# Mutating an antibody Fv against glycine cleavage system H protein

Target, glycine cleavage system H protein from the Terrabacteria group (residues written without a prefix): MASAAGDSVRVGITEFAQDQLGDVVFVELPEVGKQVSAGDVFGEVESTKSVSELYAPLDGEVAAVNDAVVESPELINSDPYGEGWLIELKVADPATVEGLLDADAYQALTAG

Starting Fv (heavy chain H: and light chain L:, each numbered sequentially): VH: EVQLVQSGPELKKPGASVKVSCKASGYTFRRGFLNWVRQAPGQGLEWMGWIIVANSKTTYADDFKGRFVFSLDTSVSTAYLQISSLKAEDTAVYYCERKLKGSNWGQGTLVTVSS VL: DIQVTQSPSSLSASVGDRVTITCITSTDVNNYLNWYQQKPGKVPKLLISGASKLQPGVPSRFSGSGSGTDFTLTISSLQPEDVATYYCLQKDDDPFTFGQGTKVEIK

Here is the predicted structure of the unmutated complex.
């Protein structure tokens, strides 16, 4: 899931992935400043069921990581669209972020 | 190196209590969750439940609801299993187990309940 | 609770034989099924997670297959050190449940 704010996008876990997760027990997030391309693994989440890799949705630089989910991994289950965000990407092309203006609707549609 | 070191064997009378410890080392204790598994003499493995270290959330299998309590002391990276009102059928080896990219088992703690 | 039935309960095979062990679950557990090995007098060891993911350090003669309700552990060429009891565990839903175990011996 992504939420646009200027030329930055917050990345979270989709509702579909939520249904398969189980209780999240640990998350590993990248360092701030890491460059990623769309499809790169940027981290991992472990649940009572499995370990899953986290994939970057867009090209960009990691501008922030959510220390709250590192300390309280259950936020990924309980508030996936709010406090359960994972990283913030600074995107290389502002037009990509503006194309995500439909992302408010897109974020709602990832509920499948 | 990840290690789970459990407390030593216990010999108890029916009605007593026991507290088994499981001290973790070689990893960040808040990562993952800990399972407790029972194996009665000559029997198979029996999952008792888990505890998530980050938030202390527990789940117990039905046979282990009540007298069996999981707890943590994060200051010493240690998980505990407490069994109250011990019965002869509680005689078993009790394992703690942790999984993160692999699986690590404690060496087991034999609890013998005998009059 | 999800019932897990292993078969056979025991088997005896020669070194070099192909050995298969089956677990059947009472409901669909997707791929949330693990295989464990417990050698005599030893603690259990995880061999396979997620039905088919071989754990680091486990010999490649071990493999897992299946999804849903039918799962198989295969030892392609049985070795003397493979004498053990093997357990599957479903971890799709609480309570997690072990199969009853399969004792493997060399004849």
């Amino acid at each position: 899931m992504a939420s646009a704010a200027g030329d930055s996008v917050r990345v979270g876990i989709t509702e579909f992935a939520q249904d398969q997760l189980g209780d999240v027990v640990f998350v590993e997030l990248p360092e701030v400043g890491k460059q990623v391309s769309a499809g790169d693994v940027f981290g991992e989440v472990e649940s009572t069921k499995s370990v899953s890799e986290l994939y970057a949705p867009l090209d960009g630089e990691v501008a922030a990581v959510n220390d709250a989910v590192v300390e309280s991994p259950e936020l990924i289950n309980s508030d996936p669209y709010g406090e359960g965000w994972l990283i913030e990407l600074k995107v290389a092309d502002p037009a990509t972020v503006e194309g995500l203006l439909d992302a408010d609707a897109y974020q709602a549609l990832t509920a499948g | 190196e990840v290690q789970l070191v459990q407390s030593g064997p216990e010999l108890k009378k029916p009605g007593a209590s026991v507290k088994v410890s499981c001290k973790a080392s070689g990893y960040t204790f808040r990562r993952g969750f800990l399972n407790w598994v029972r194996q009665a003499p000559g029997q198979g493995l029996e999952w008792m439940g888990w505890i998530i270290v980050a938030n202390s959330k527990t789940t117990y299998a039905d046979d282990f609801k009540g007298r069996f309590v999981f707890s943590l002391d994060t200051s010493v990276s240690t998980a505990y299993l407490q069994i109250s009102s011990l019965k002869a059928e509680d005689t078993a080896v009790y394992y703690c187990e942790r999984k993160l990219k692999g699986s690590n088992w404690g060496q087991g703690t034999l609890v013998t309940v005998s009059s | 609770d999800i019932q897990v039935t292993q078969s056979p309960s025991s088997l005896s095979a020669s070194v070099g034989d192909r050995v298969t062990i089956t677990c059947i679950t009472s409901t669909d557990v997707n791929n949330y099924l693990n295989w464990y090995q417990q050698k005599p007098g030893k603690v259990p060891k995880l061999l396979i997670s997620g039905a088919s993911k071989l754990q680091p350090g486990v010999p490649s003669r071990f493999s897992g297959s299946g999804s849903g309700t039918d799962f198989t552990l295969t030892i392609s060429s049985l070795q003397p050190e493979d004498v053990a009891t093997y357990y599957c565990l479903q971890k799709d839903d609480d309570p997690f449940t072990f199969g009853q175990g399969t004792k493997v011996e060399i004849k």

All structures and binding outcomes here were computed, and none was measured.

## Round 1: L:Y32D

When L:Y32D was introduced, the predicted complex was weaker, so the starting design remained the incumbent, or best design so far. In CDR-L1, the tyrosine had rested against target K49 and S50, whereas aspartate only grazed K49. L:K91 also lost its contacts with K49 and the T48 backbone, although H:R31 gained a salt bridge to E46. A negative charge near a lysine apparently could not replace the ring's broad surface.

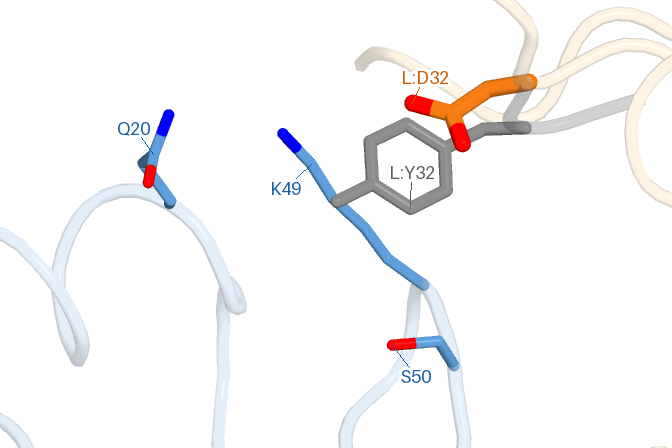
L:Y32D near target Q20, K49 and S50, with the old side chain gray, the new one orange and target residues blue. These views use one predicted model apiece and draw its polar contacts as dashes; the discussion ignores those that don't recur across predictions.

## Round 2: H:F33I

Taken on its own, H:F33I appeared to disfavor predicted binding strongly and was dropped. The CDR-H1 phenylalanine had lain against target V25 and T48. The variant could not be placed reliably on the target, but isoleucine's smaller, branched shape may have been a poor substitute for a flat ring.

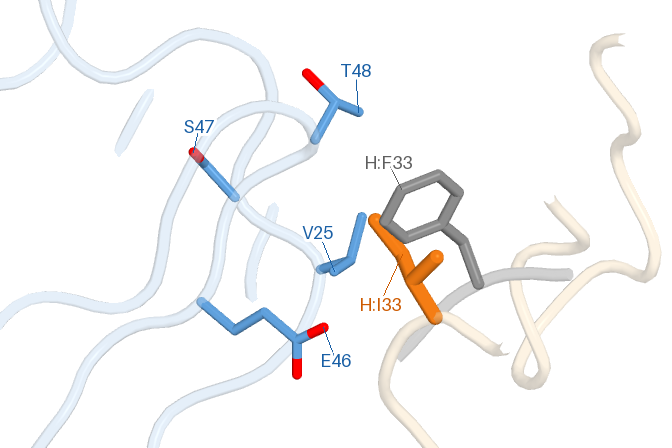
H:F33I with target V25, E46, S47 and T48.

## Round 3: H:F33Y + L:D92W

With H:F33Y + L:D92W in place, the binder was predicted to bind worse, and neither mutation was kept. Tyrosine added a hydroxyl to the ring that met V25 and T48. Tryptophan removed the charge of L:D92, a CDR-L3 residue that had held target K49 through a salt bridge and a backbone hydrogen bond. The resulting pose was uncertain, and either change could have been responsible.

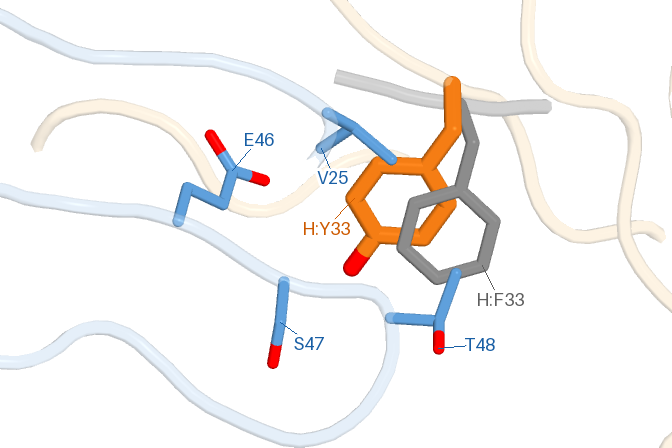
H:F33Y with target V25, E46, S47 and T48.

## Round 4: H:F33L

Placed in the incumbent, H:F33L seemed highly unfavorable to predicted binding and was rejected. No dependable pose emerged. Leucine branches farther from the backbone than isoleucine, yet it too fared badly, suggesting that hydrophobicity alone was not enough beside V25 and T48.

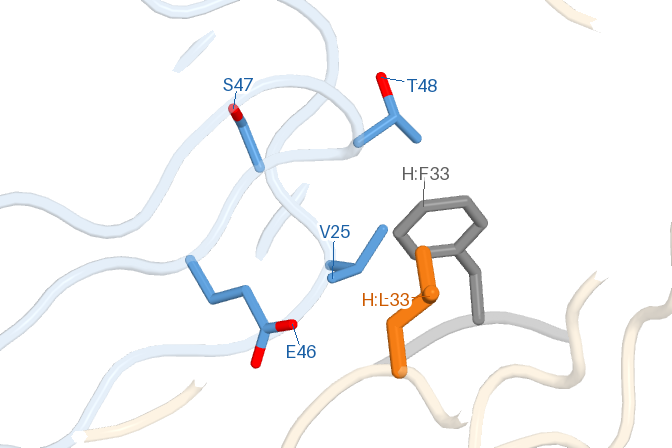
H:F33L with target V25, E46, S47 and T48.

## Round 5: H:R30L

H:R30L weakened the modelled complex, and the arginine stayed. This CDR-H1 residue had hydrogen-bonded to the backbone of V70, in a target helix, while leucine made no lasting contact. The position probably benefited from a long, polar side chain.

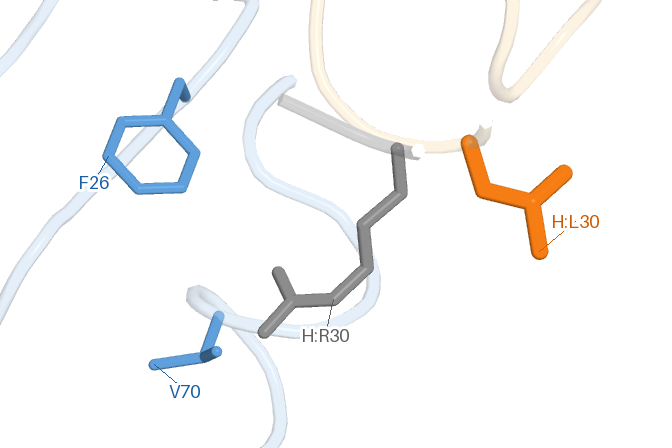
H:R30L with target F26 and V70.

## Round 6: L:Y32W

By itself, L:Y32W appeared to disfavor computed binding and was set aside. Tryptophan preserved aromatic character where tyrosine had met K49 and S50, but its placement was unreliable. The larger ring system may have been hard to accommodate.

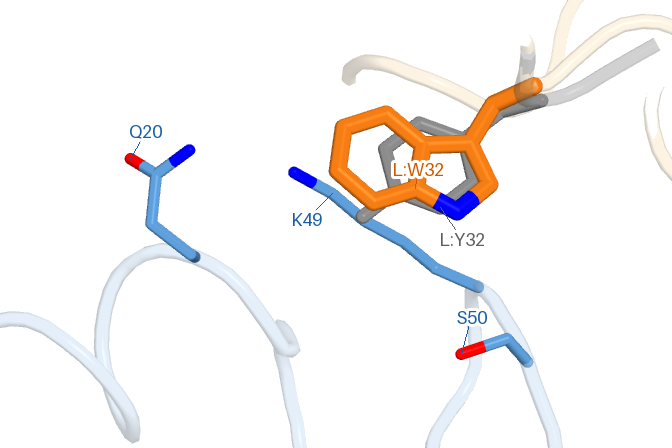
L:Y32W with target Q20, K49 and S50.

## Round 7: H:I52L

With H:I52L, the binder was expected to bind far worse, so the incumbent stood. The CDR-H2 isoleucine had sat against target D23 and V25, and the variant gave no trustworthy pose. Because the two residues are isomers, the loss pointed to shape: branching at the beta carbon may have suited this spot.

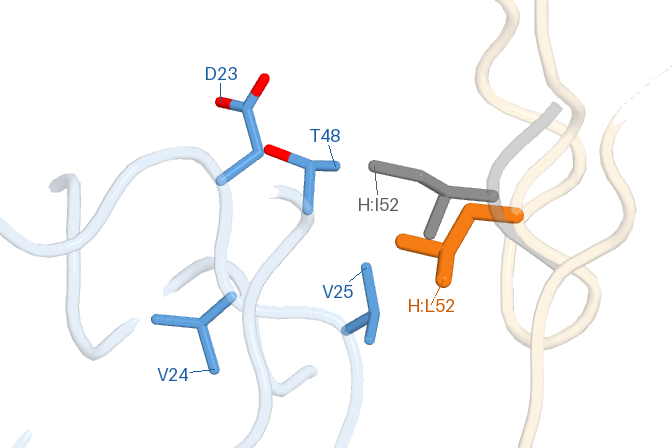
H:I52L, laid onto the earlier design's pose, with target D23, V24, V25 and T48.

## Round 8: H:L100K

H:L100K seemed very unfavorable to predicted binding and was discarded. In CDR-H3, leucine had leaned on target E46. Lysine could in principle pair with that glutamate, but the variant's pose was too uncertain to show this. Placing a charge in a closely packed site may have cost more than any pairing returned.

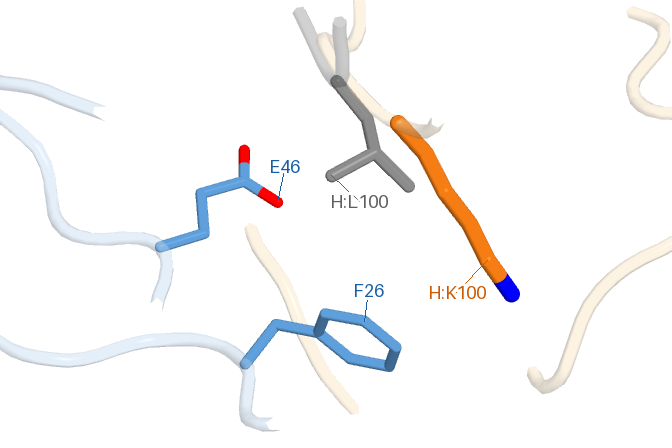
H:L100K with target F26 and E46.

## Round 9: H:K57Y

When H:K57Y was introduced, the computed complex was weaker, and the lysine was retained. This CDR-H2 residue had formed a salt bridge with D23, in a target loop. Neutral tyrosine merely brushed D23, so the lost charge pair was the likely cause.

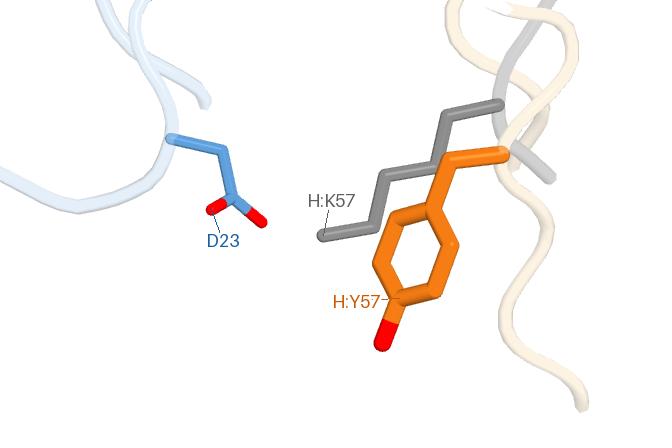
H:K57Y with target D23.

## Round 10: H:F33V

Alone, H:F33V appeared to disfavor predicted binding heavily and was not kept. Again the variant could not be positioned reliably. Valine, isoleucine and leucine had now all produced large losses, consistent with a need for phenylalanine's reach and flat face against V25 and T48.

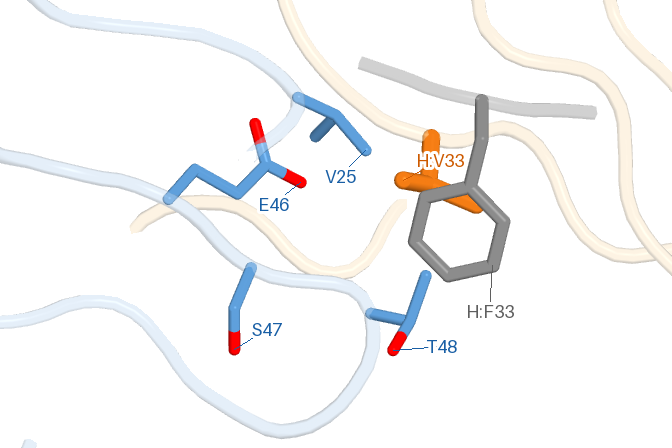
H:F33V with target V25, E46, S47 and T48.

## Round 11: H:R31H

With H:R31H in place, the binder plausibly bound better, according to the prediction, and this variant became the incumbent. Both arginine and histidine at this CDR-H1 position lay against F26, on a target strand, so the contacts did not explain the gain. A compact ring may simply have suited its aromatic neighbor better than a long, flexible chain.

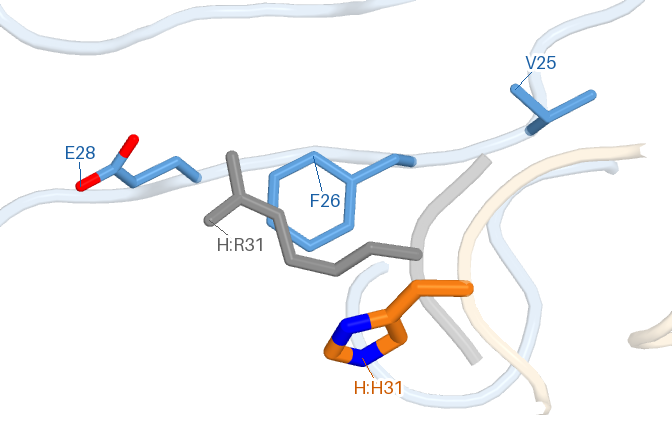
H:R31H with target V25, F26 and E28.

## Round 12: H:H31L

In the new incumbent, H:H31L seemed unfavorable to modelled binding, so histidine stayed. Leucine still touched F26, and H:K101 now did too, but H:L100 lost contact with E46 and L:K91 with K49. Merely reaching F26 was evidently insufficient; histidine may have supported a better seating of the surrounding loops.

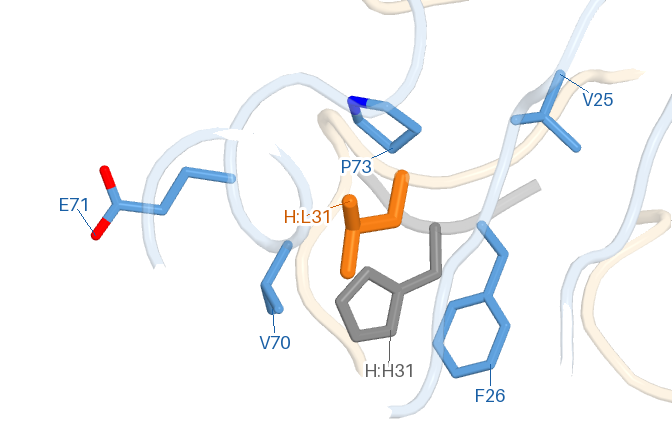
H:H31L with target V25, F26, V70, E71 and P73.

## Round 13: H:A54I + L:K91Y

When H:A54I + L:K91Y was introduced, the predicted complex was tighter, and both mutations were carried forward. In CDR-H2, alanine had made no steady contact, whereas isoleucine reached the helical target residues E71 and P73. Next door, H:N55 gained a hydrogen bond to E74. In CDR-L3, tyrosine kept the lysine's contact with K49 but not its hydrogen bond to the T48 backbone.

Other contacts also disappeared: the H:R30 hydrogen bond to the E71 backbone, a backbone hydrogen bond between H:G32 and V25, and the contact of H:I52 with D23. Added nonpolar surface at the helix could have outweighed these losses, as could removing a positive charge beside K49. Neither mutation was tested alone, so the credit belonged to the pair.

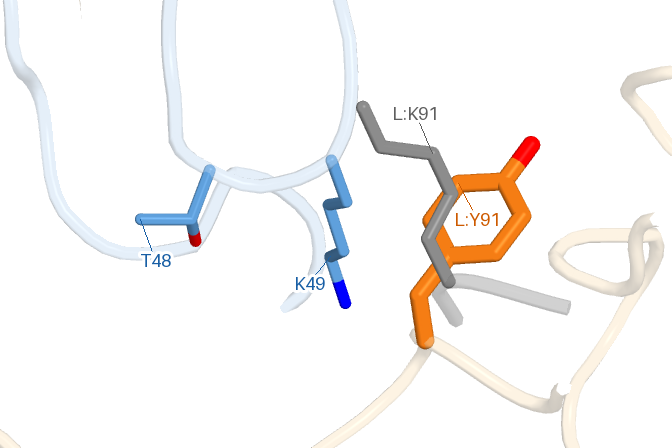
L:K91Y with target T48 and K49.

## Round 14: L:Y32N + L:F96L

Taken together, L:Y32N + L:F96L appeared to disfavor predicted binding, and both were dropped. Asparagine scarcely reached K49, which tyrosine had rested against. In CDR-L3, leucine lost the phenylalanine's marginal contact with T48, and elsewhere H:W50 lost contact with D23. The result echoed L:Y32D, although the effects of the two mutations could not be separated.

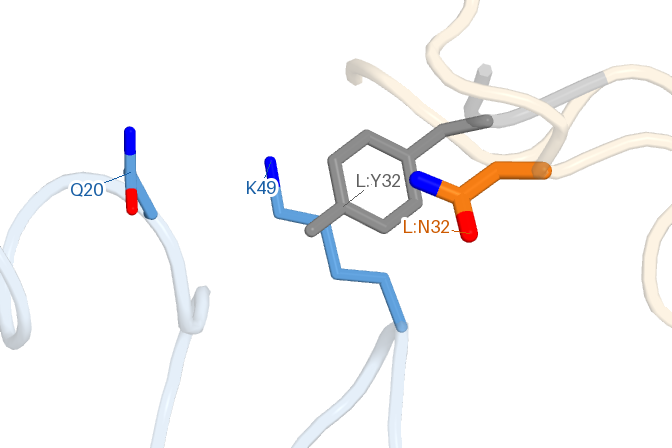
L:Y32N with target Q20 and K49.

## Round 15: H:K101R

With H:K101R, the binder was predicted to bind better, giving a new incumbent. The CDR-H3 lysine had formed a salt bridge with target E44 and touched V51. Arginine kept these contacts, added a salt bridge to E46 and also lay against that residue. Its broad guanidinium group can donate hydrogen bonds in several directions, which probably suited the neighboring glutamates on this strand.

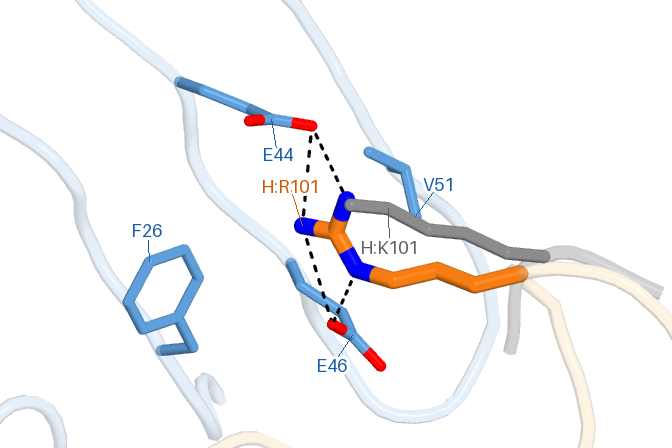
H:K101R with target F26, E44, E46 and V51.

## Round 16: L:Y32F

L:Y32F seemed inconsequential for predicted binding, and the incumbent kept its tyrosine. Phenylalanine met K49 just as tyrosine had. Together with the earlier variants, this suggested that a six-membered aromatic ring mattered here and that its hydroxyl was dispensable.

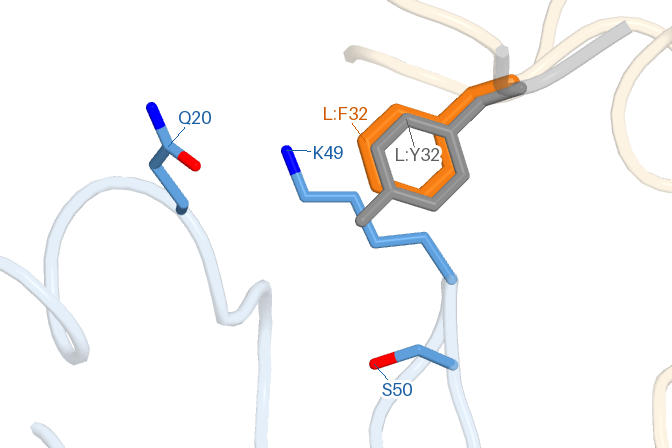
L:Y32F with target Q20, K49 and S50.

## Round 17: H:L100I

When H:L100I was introduced, modelled binding was about the same, and leucine was retained. By this stage H:L100 lay along target T48, K49 and S50, and isoleucine made the same contacts. Unlike H:I52, this position tolerated the exchange of isomers. Given the earlier result with lysine, nonpolar bulk probably mattered more than exact branching.

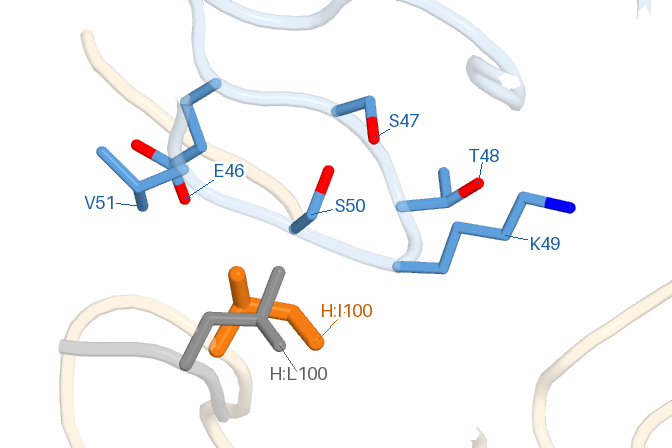
H:L100I with target E46, S47, T48, K49, S50 and V51.

## The final design

The best design carried H:R31H + H:A54I + H:K101R + L:K91Y. It was predicted to bind far better than the starting Fv, although confidence in its modelled interface was only moderate.

Final sequence: VH: EVQLVQSGPELKKPGASVKVSCKASGYTFRHGFLNWVRQAPGQGLEWMGWIIVINSKTTYADDFKGRFVFSLDTSVSTAYLQISSLKAEDTAVYYCERKLRGSNWGQGTLVTVSS VL: DIQVTQSPSSLSASVGDRVTITCITSTDVNNYLNWYQQKPGKVPKLLISGASKLQPGVPSRFSGSGSGTDFTLTISSLQPEDVATYYCLQYDDDPFTFGQGTKVEIK

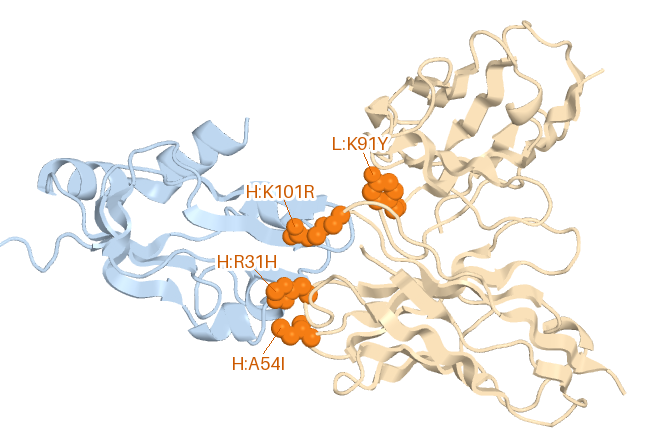
The whole final complex, with the target pale blue, the binder pale orange and side chains that differ from the start shown as orange spheres.

## What the target wants from a binder

Around target V25, F26 and T48, the predictions favored specific shapes: phenylalanine at H:33, isoleucine at H:52 and histidine at H:31. H:W50 also contacted D23 and T48 but was never varied. Along T48 to S50, either leucine or isoleucine served at H:100. Target K49 was met by tyrosine or phenylalanine at L:32, by L:Y91 and by the salt-bridging L:D92, though the last two were changed only in paired mutations.

At the target's acidic residues, the predictions favored well-placed positive charges: arginine at H:101 for E44 and E46, and lysine at H:57 for D23. H:R30 formed a salt bridge with E71 in the final model. H:I54, adopted together with L:Y91, covered E71 and P73, while H:N55 hydrogen-bonded to E74.

The predictions argued most strongly against aliphatic residues at H:33, leucine at H:52 and lysine at H:100. They also disfavored aspartate or tryptophan at L:32, leucine at H:30 or H:31, and tyrosine at H:57. Opposite charge nearby was not sufficient reason to introduce a charged residue: both attempts to replace an uncharged packing side chain that way lowered predicted binding.